Engineer: The target is the TubC N-terminal docking domain-containing protein from Gemmata: MNTRDLITALRGRGFLLAVVDGKLAVRPATRLAAADREAIRRNLPELVAALANESLAPADMKSPTVSDAWDGDLAHRLMYTADTLVSELGVSGCRTTVQDAAEAVVRAHAAENMTELRRAVSVFVTVVRGLGARSSTEARAG

The starting minibinder is: SNSLFLMLLQNRLEEAREKGVSVEEVVREMMEFFRKNYMKYYERMSEEEKEEFRRRFREIVRYYQQ

A model of the two together, with the target as the first chain:
């Protein structure tokens, strides 16, 4: 199975694939079968490269390619990713920055604005990951 | 476990408790928000996920109703 076929197969089964901080993120990771993990590991450099090219559109590398028509299947996958990440937050969900980012995701989905939904989910993921990194830094400083 | 909607609901109910706003009013507004903004995603959940969501929803509301 080549890298493109693997991406298509995993997305068809409802997984979200992305590159975050140069690392492959697969959600929900706990639902990956052993064969899926093996295929991902075998193809990891190409997966990261292929998905990084997809995510460059939000990085403002190329102007006018960021506007998207509404894609209900992709929108579902993005919502699932954000929902799953909320389950991992615990008490950090009370933070205003998290609440604002979560509301932006829900509102973008409601508006059926694909460009804004992609942006809002990216911001939400970044905010959640930033809280994890900041907490580690503060614990070290204390 | 929580979801985007249930997190927003819980935060709205906590704010309402602090301000003395009716739980029933918040729930009614949040159910309209759910129907408009979250229901399409909810409808694509499995029956097990829907049951857990409804159970968590009732737990959250009951906690704030006392």
């Amino acid at each position: 199975m080549n890298t493109r076929d693997l991406i298509t197969a995993l997305r068809g089964r409802g997984f979200l694939l992305a590159v975050v901080d140069g690392k492959l993120a697969v959600r929900p990771a706990t639902r990956l079968a052993a064969a899926d993990r093996e295929a991902i590991r075998r193809n990891l450099p190409e997966l990261v490269a292929a998905l990084a090219n997809e995510s460059l559109a939000p990085a403002d590398m190329k102007s006018p390619t960021v506007s998207d028509a509404w894609d209900g299947d992709l929108a579902h996958r993005l919502m699932y990713t954000a929902d799953t990440l909320v389950s991992e937050l615990g008490v950090s969900g009370c933070r205003t920055t998290v609440q604002d980012a979560a509301e932006a995701v829900v509102r973008a989905h409601a508006a059926e604005n694909m460009t804004e939904l992609r942006r809002a989910v990216s911001v939400f993921v970044t905010v959640v990951r930033g809280l994890g990194a900041r907490s580690s830094t503060e614990a070290r400083a204390g | 476990s929580n979801s985007l909607f249930l997190m927003l609901l819980q935060n709205r109910l906590e704010e309402a408790r602090e301000k003395g706003v009716s739980v029933e009013e918040v729930v009614r507004e949040m159910m309209e928000f759910f129907r408009k903004n979250y229901m399409k995603y909810y409808e694509r959940m499995s029956e097990e996920e829907k049951e857990e969501f409804r159970r968590r929803f009732r737990e959250i509301v009951r906690y704030y109703q006392q």

Analyst: All structures and binding outcomes here come from computed models of the complex, not from measurements.

Engineer: What does L8F do in the binder's first helix?

Analyst: It is predicted to weaken binding. L8 rests against the target's E103, and phenylalanine also reaches V106 and R107. However, binder L4 loses target V106, binder Y38 loses its hydrogen bond to target D83, and the N-terminal contacts rearrange. The ring may gain its reach by displacing its neighbours.

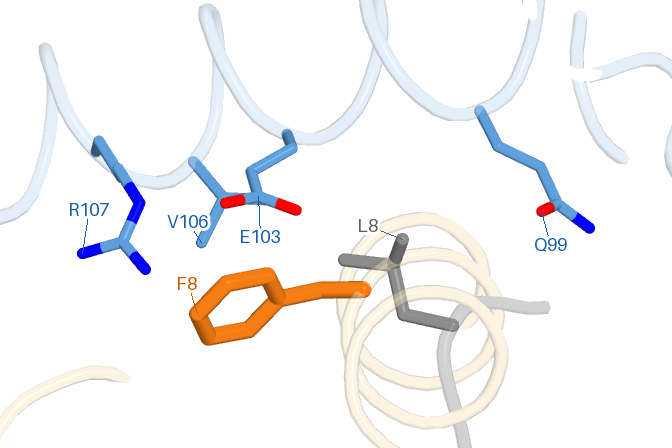
L8F near target Q99, E103, V106 and R107, with the old side chain gray, the new one orange and target residues blue. Here and below, any dashes link polar atoms that lie close in one sampled model; only those that persist from model to model count as bonds in the text.

Engineer: And L8N at the same position?

Analyst: The modelled interaction gets much weaker, with no reliable docking arrangement. Asparagine is close to leucine in size but polar, which suggests that the packing against target E103 needs a nonpolar side chain.

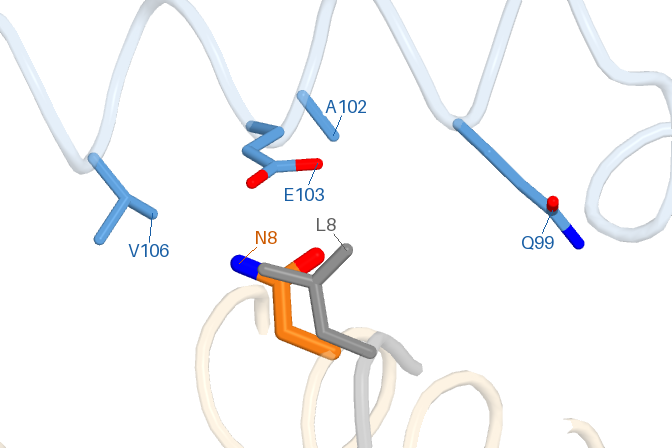
L8N with target Q99, A102, E103 and V106.

Engineer: What about L4E, a turn earlier in that helix?

Analyst: Predicted binding falls sharply, and the binder's placement becomes uncertain. L4 sits in a largely hydrophobic pocket formed by target M79, A82, D83, V86, A102, V105, V106 and F124. Burying a negative charge there, beside D83, is probably costly.

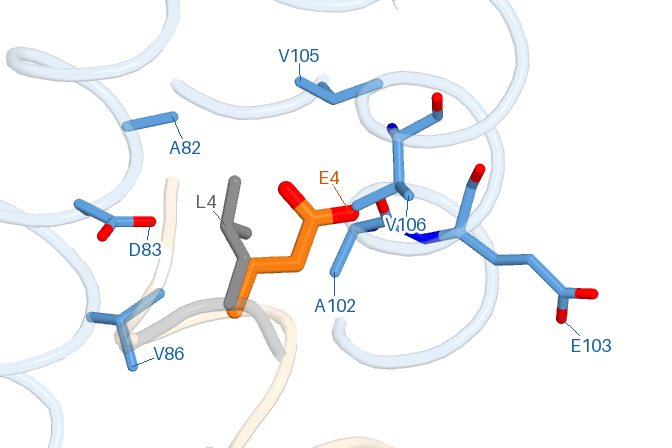
L4E, laid onto the earlier design's pose, with target A82, D83, V86, A102, E103, V105 and V106.

Engineer: How does M7L fare, also in the first helix?

Analyst: It is predicted to strengthen binding. Leucine keeps methionine's contacts with target V86 and G93 and trades V98 for L89. Binder L8 gains target Q99 and binder Y38 gains V106, although binder N2 and Y41 lose contact with S87 and Y80, respectively. The branched side chain may fit this nonpolar patch more snugly. This variant becomes the best design so far.

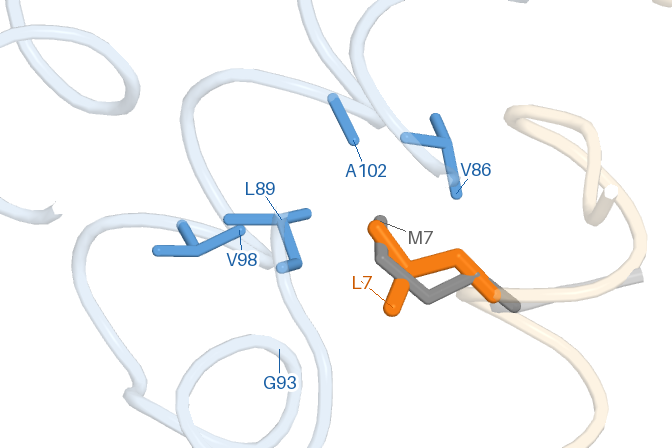
M7L with target V86, L89, G93, V98 and A102.

Engineer: With M7L in place, what does L4R do?

Analyst: The modelled interaction weakens greatly, leaving no dependable pose. Arginine could in principle pair with target D83, but it replaces leucine's pocket packing with a long, charged group. The pocket appears to tolerate neither sign of charge.

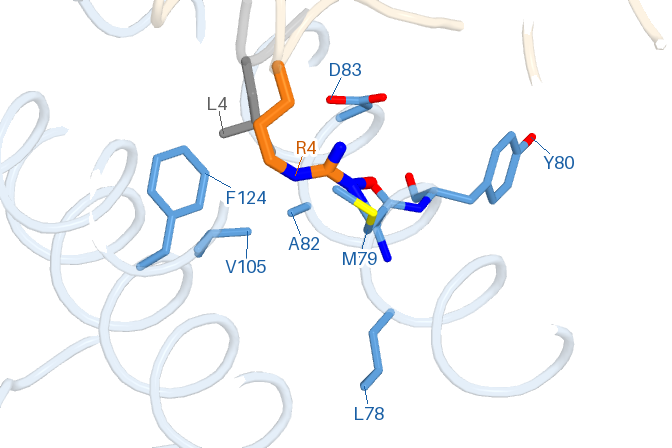
L4R with target L78, M79, Y80, A82, D83, V105 and F124.

Engineer: What happens with K40Y in the binder's second helix?

Analyst: It is predicted to weaken binding substantially. K40 forms a salt bridge with E112 in a target loop, whereas tyrosine only grazes target H109. The ring apparently offers little in exchange for the charge pair.

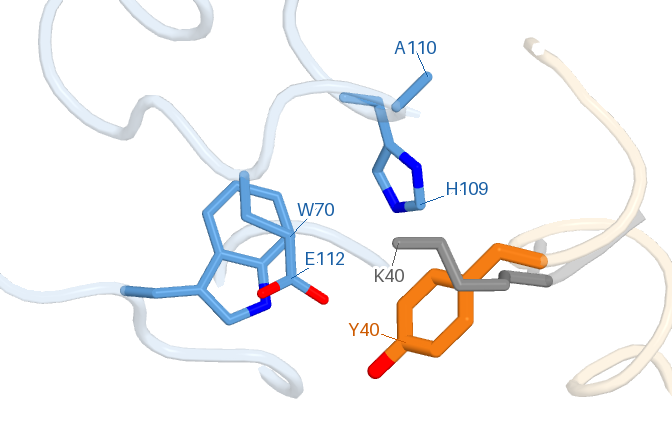
K40Y with target W70, H109, A110 and E112.

Engineer: And R44Y, a turn further along?

Analyst: The modelled interaction gets far weaker. R44 hydrogen-bonds to the backbone of target G72, forms a salt bridge with D73 and lies against H76. Tyrosine retains only the H76 packing. Elsewhere, binder Y41 regains target Y80 and binder L8 loses Q99. Arginine's charged tip seems to supply what packing alone cannot.

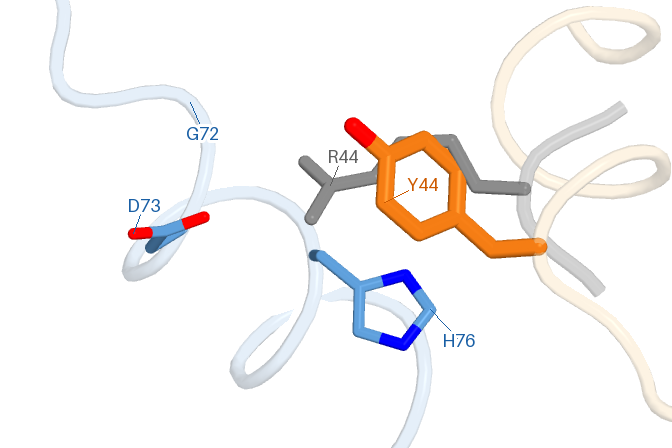
R44Y with target G72, D73 and H76.

Engineer: What if both positions change, as K40N/R44N?

Analyst: Predicted binding weakens. Both salt bridges disappear: N40 has no lasting contact, and N44 just brushes target H76. Binder L4 also stops packing against target D83. The losses cannot be apportioned, and the contacts don't explain why this pair costs less than either tyrosine alone.

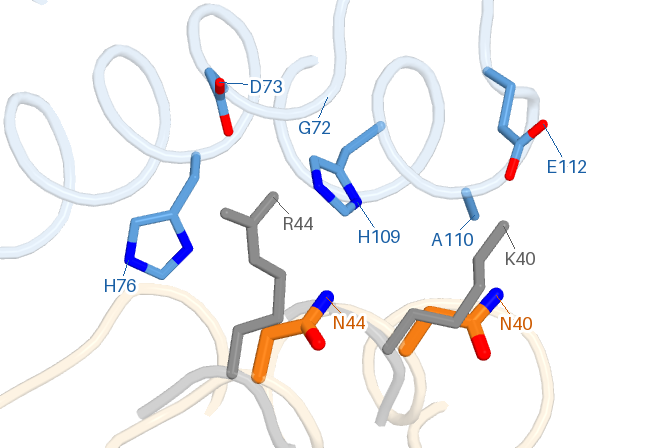
K40N/R44N with target G72, D73, H76, H109, A110 and E112.

Engineer: How about L8N/R44A?

Analyst: A large drop in binding is predicted, and the complex has no trustworthy arrangement. The mutations remove the leucine lying against target Q99, A102 and E103 and the arginine paired with D73. L8N alone had a similar effect on the starting design, so this says little about R44A.

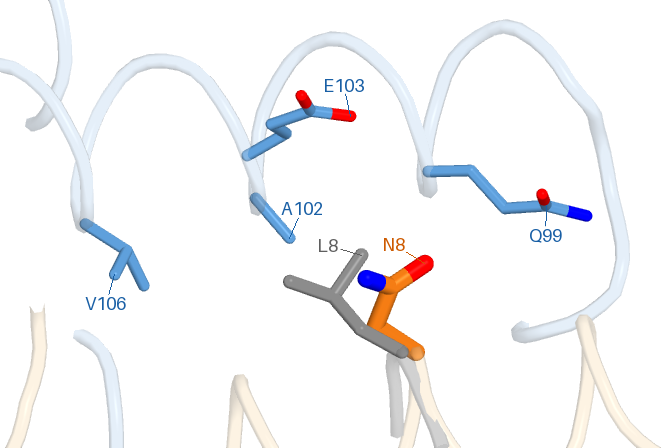
L8N, laid onto the earlier design's pose, with target Q99, A102, E103 and V106.

Engineer: What does S3T/L8V give?

Analyst: The modelled interaction is much weaker, and the docking is unresolved. S3, in the binder's N-terminal loop, only skims target D83 and V86, while L8 packs against the target helix carrying E103. Valine is shorter and less helix-friendly than leucine, making it a plausible cause, but neither mutation is tested alone.

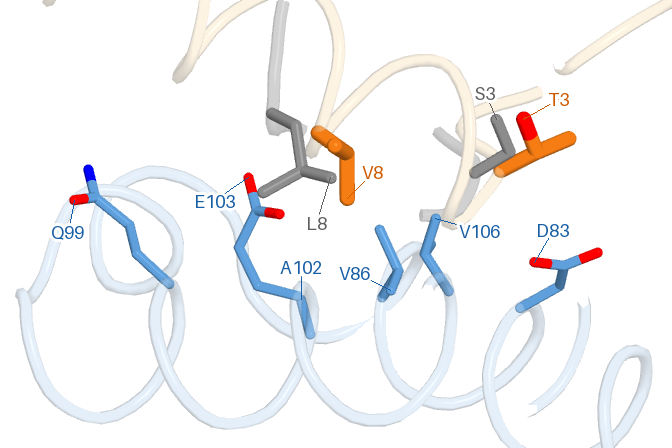
S3T/L8V with target D83, V86, Q99, A102, E103 and V106.

Engineer: What about Y38W in the second helix?

Analyst: It is predicted to weaken binding greatly. Y38 packs against target M79 and V106 and donates a hydrogen bond to D83. Tryptophan touches the same residues without making that bond, and binder L4 loses target M79. Both the missing hydroxyl and crowding beside the pocket could contribute.

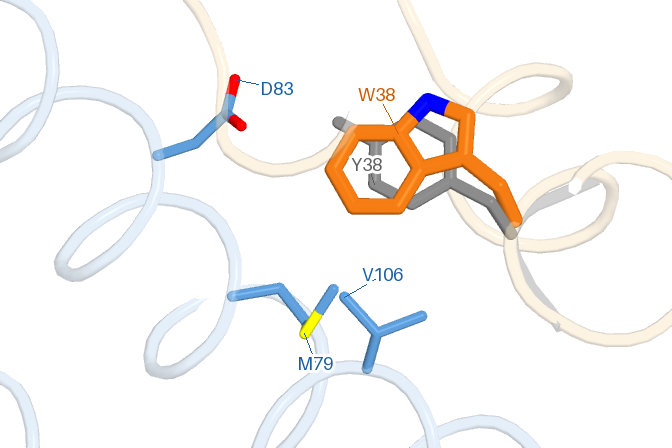
Y38W with target M79, D83 and V106.

Engineer: How does E49M/R56D do in the binder's third helix?

Analyst: The modelled interaction gets stronger. E49 hardly reaches target Y80, whereas methionine packs against it, as suits a flexible nonpolar chain beside an aromatic ring. Position 56 has no stable target contact before or after. The new packing is a plausible explanation, but the gain belongs to the pair. Both join M7L in the best design so far.

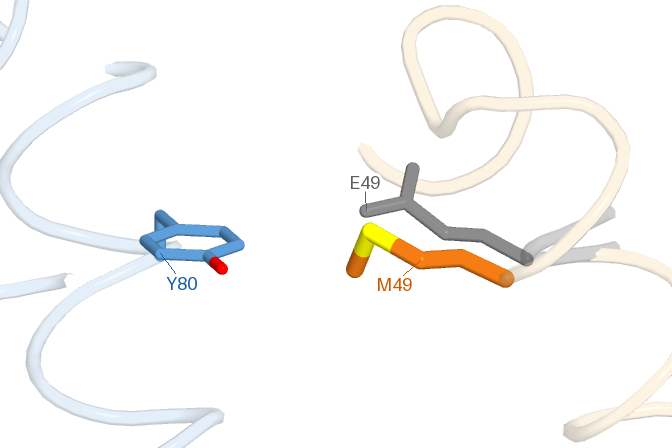
E49M with target Y80.

Engineer: What does N11G do in the first helix?

Analyst: It is predicted to strengthen binding. N11 rests on target Q99, while glycine only brushes Q99 and C94. New contacts form nearby: binder L7 with target F124, binder L8 with A102, and binder E14 with C94. Glycine usually destabilizes helices, but here removing the side chain may let the helix settle closer. N11G is carried forward too.

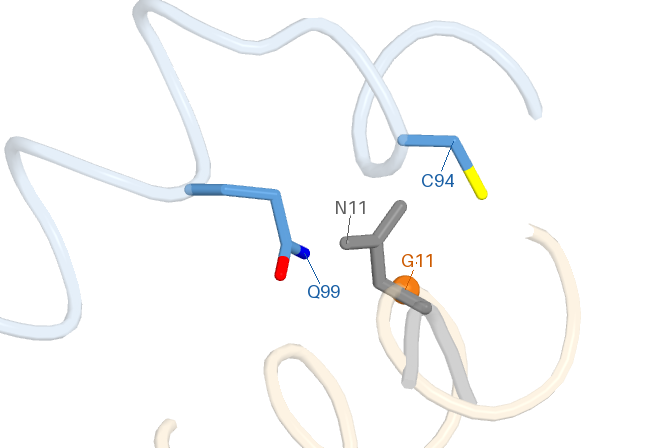
N11G with target C94 and Q99.

Engineer: On that background, what about L4F?

Analyst: The modelled interaction weakens sharply. Phenylalanine keeps most of leucine's pocket contacts and the backbone hydrogen bond to target D83, but loses V86. Binder F33 loses target E103, and binder Y38 loses both its M79 packing and its bond to D83. The ring is probably too bulky, so hydrophobicity alone seems insufficient.

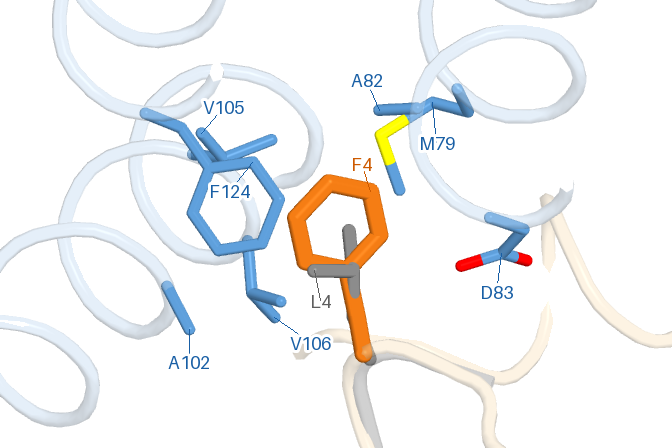
L4F with target M79, A82, D83, A102, V105, V106 and F124.

Engineer: And Y41F in the second helix?

Analyst: Predicted binding is essentially unchanged. Phenylalanine gives up tyrosine's hydrogen bond to target D83, but still packs against H76, M79 and D83 and adds Y80. The ring seems to matter more than the hydroxyl, or the extra packing compensates. The best design so far keeps Y41.

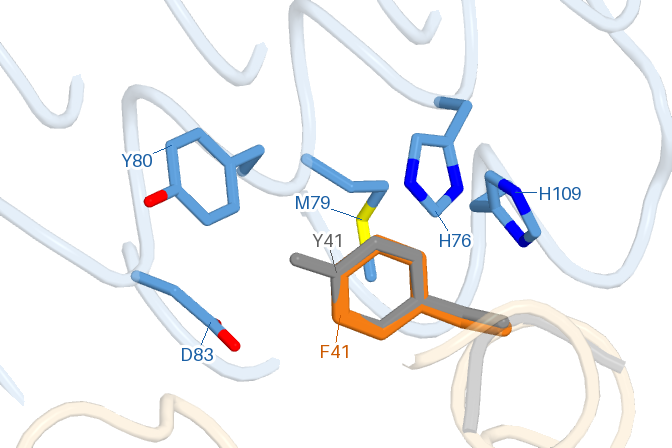
Y41F with target H76, M79, Y80, D83 and H109.

Engineer: What does N2D do in the N-terminal loop?

Analyst: The modelled interaction stays about the same. Asparagine lightly touches target D83, V86 and S87, and aspartate does likewise while also grazing T84. Such loose contact may explain why the added charge matters little. N2 stays.

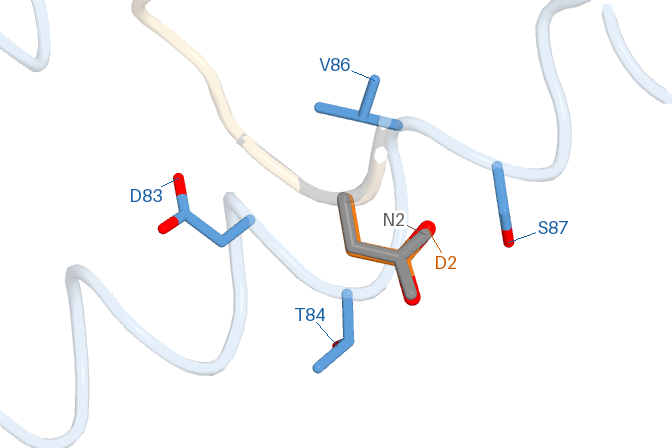
N2D with target D83, T84, V86 and S87.

Engineer: Which design is best overall?

Analyst: The one carrying M7L/N11G/E49M/R56D, which has a confidently modelled interface and is predicted to bind much more strongly than the starting design: SNSLFLLLLQGRLEEAREKGVSVEEVVREMMEFFRKNYMKYYERMSEEMKEEFRRDFREIVRYYQQ

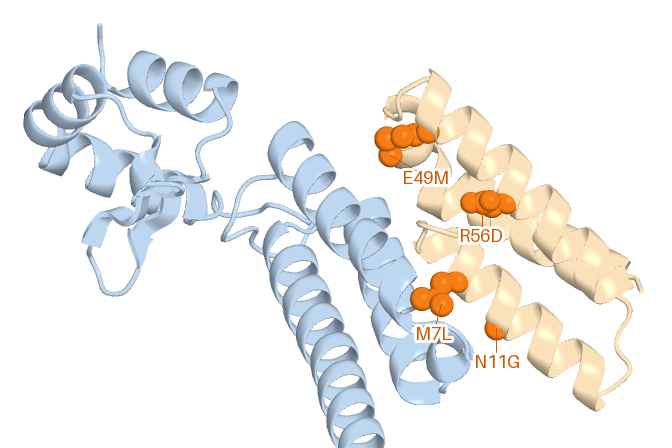
The final complex, with the target pale blue, the binder pale orange and the side chains that differ from the start as orange spheres.

Engineer: So what does this target want from a binder?

Analyst: The predictions favor a leucine-lined first helix. Binder L4 fills the target pocket around M79, V86, V106 and F124, L7 covers V86 and L89, and L8 lies along Q99, A102 and E103. Glycine is preferred to asparagine at binder position 11, apparently because it allows a closer approach.

On the second helix, they favor binder Y38 hydrogen-bonded to target D83, tyrosine or phenylalanine at 41 against target H76 and M79, and positive charges at 40 and 44 to pair with target E112 and D73. On the third, methionine at 49 against target Y80 is favored, though only tested together with R56D.

The models argue against a charge at binder position 4, phenylalanine at 4 or 8, asparagine at 8, tryptophan at 38, and giving up either salt bridge. Nonpolar side chains sized to fit, flanked by matching charges, give the strongest predicted binding.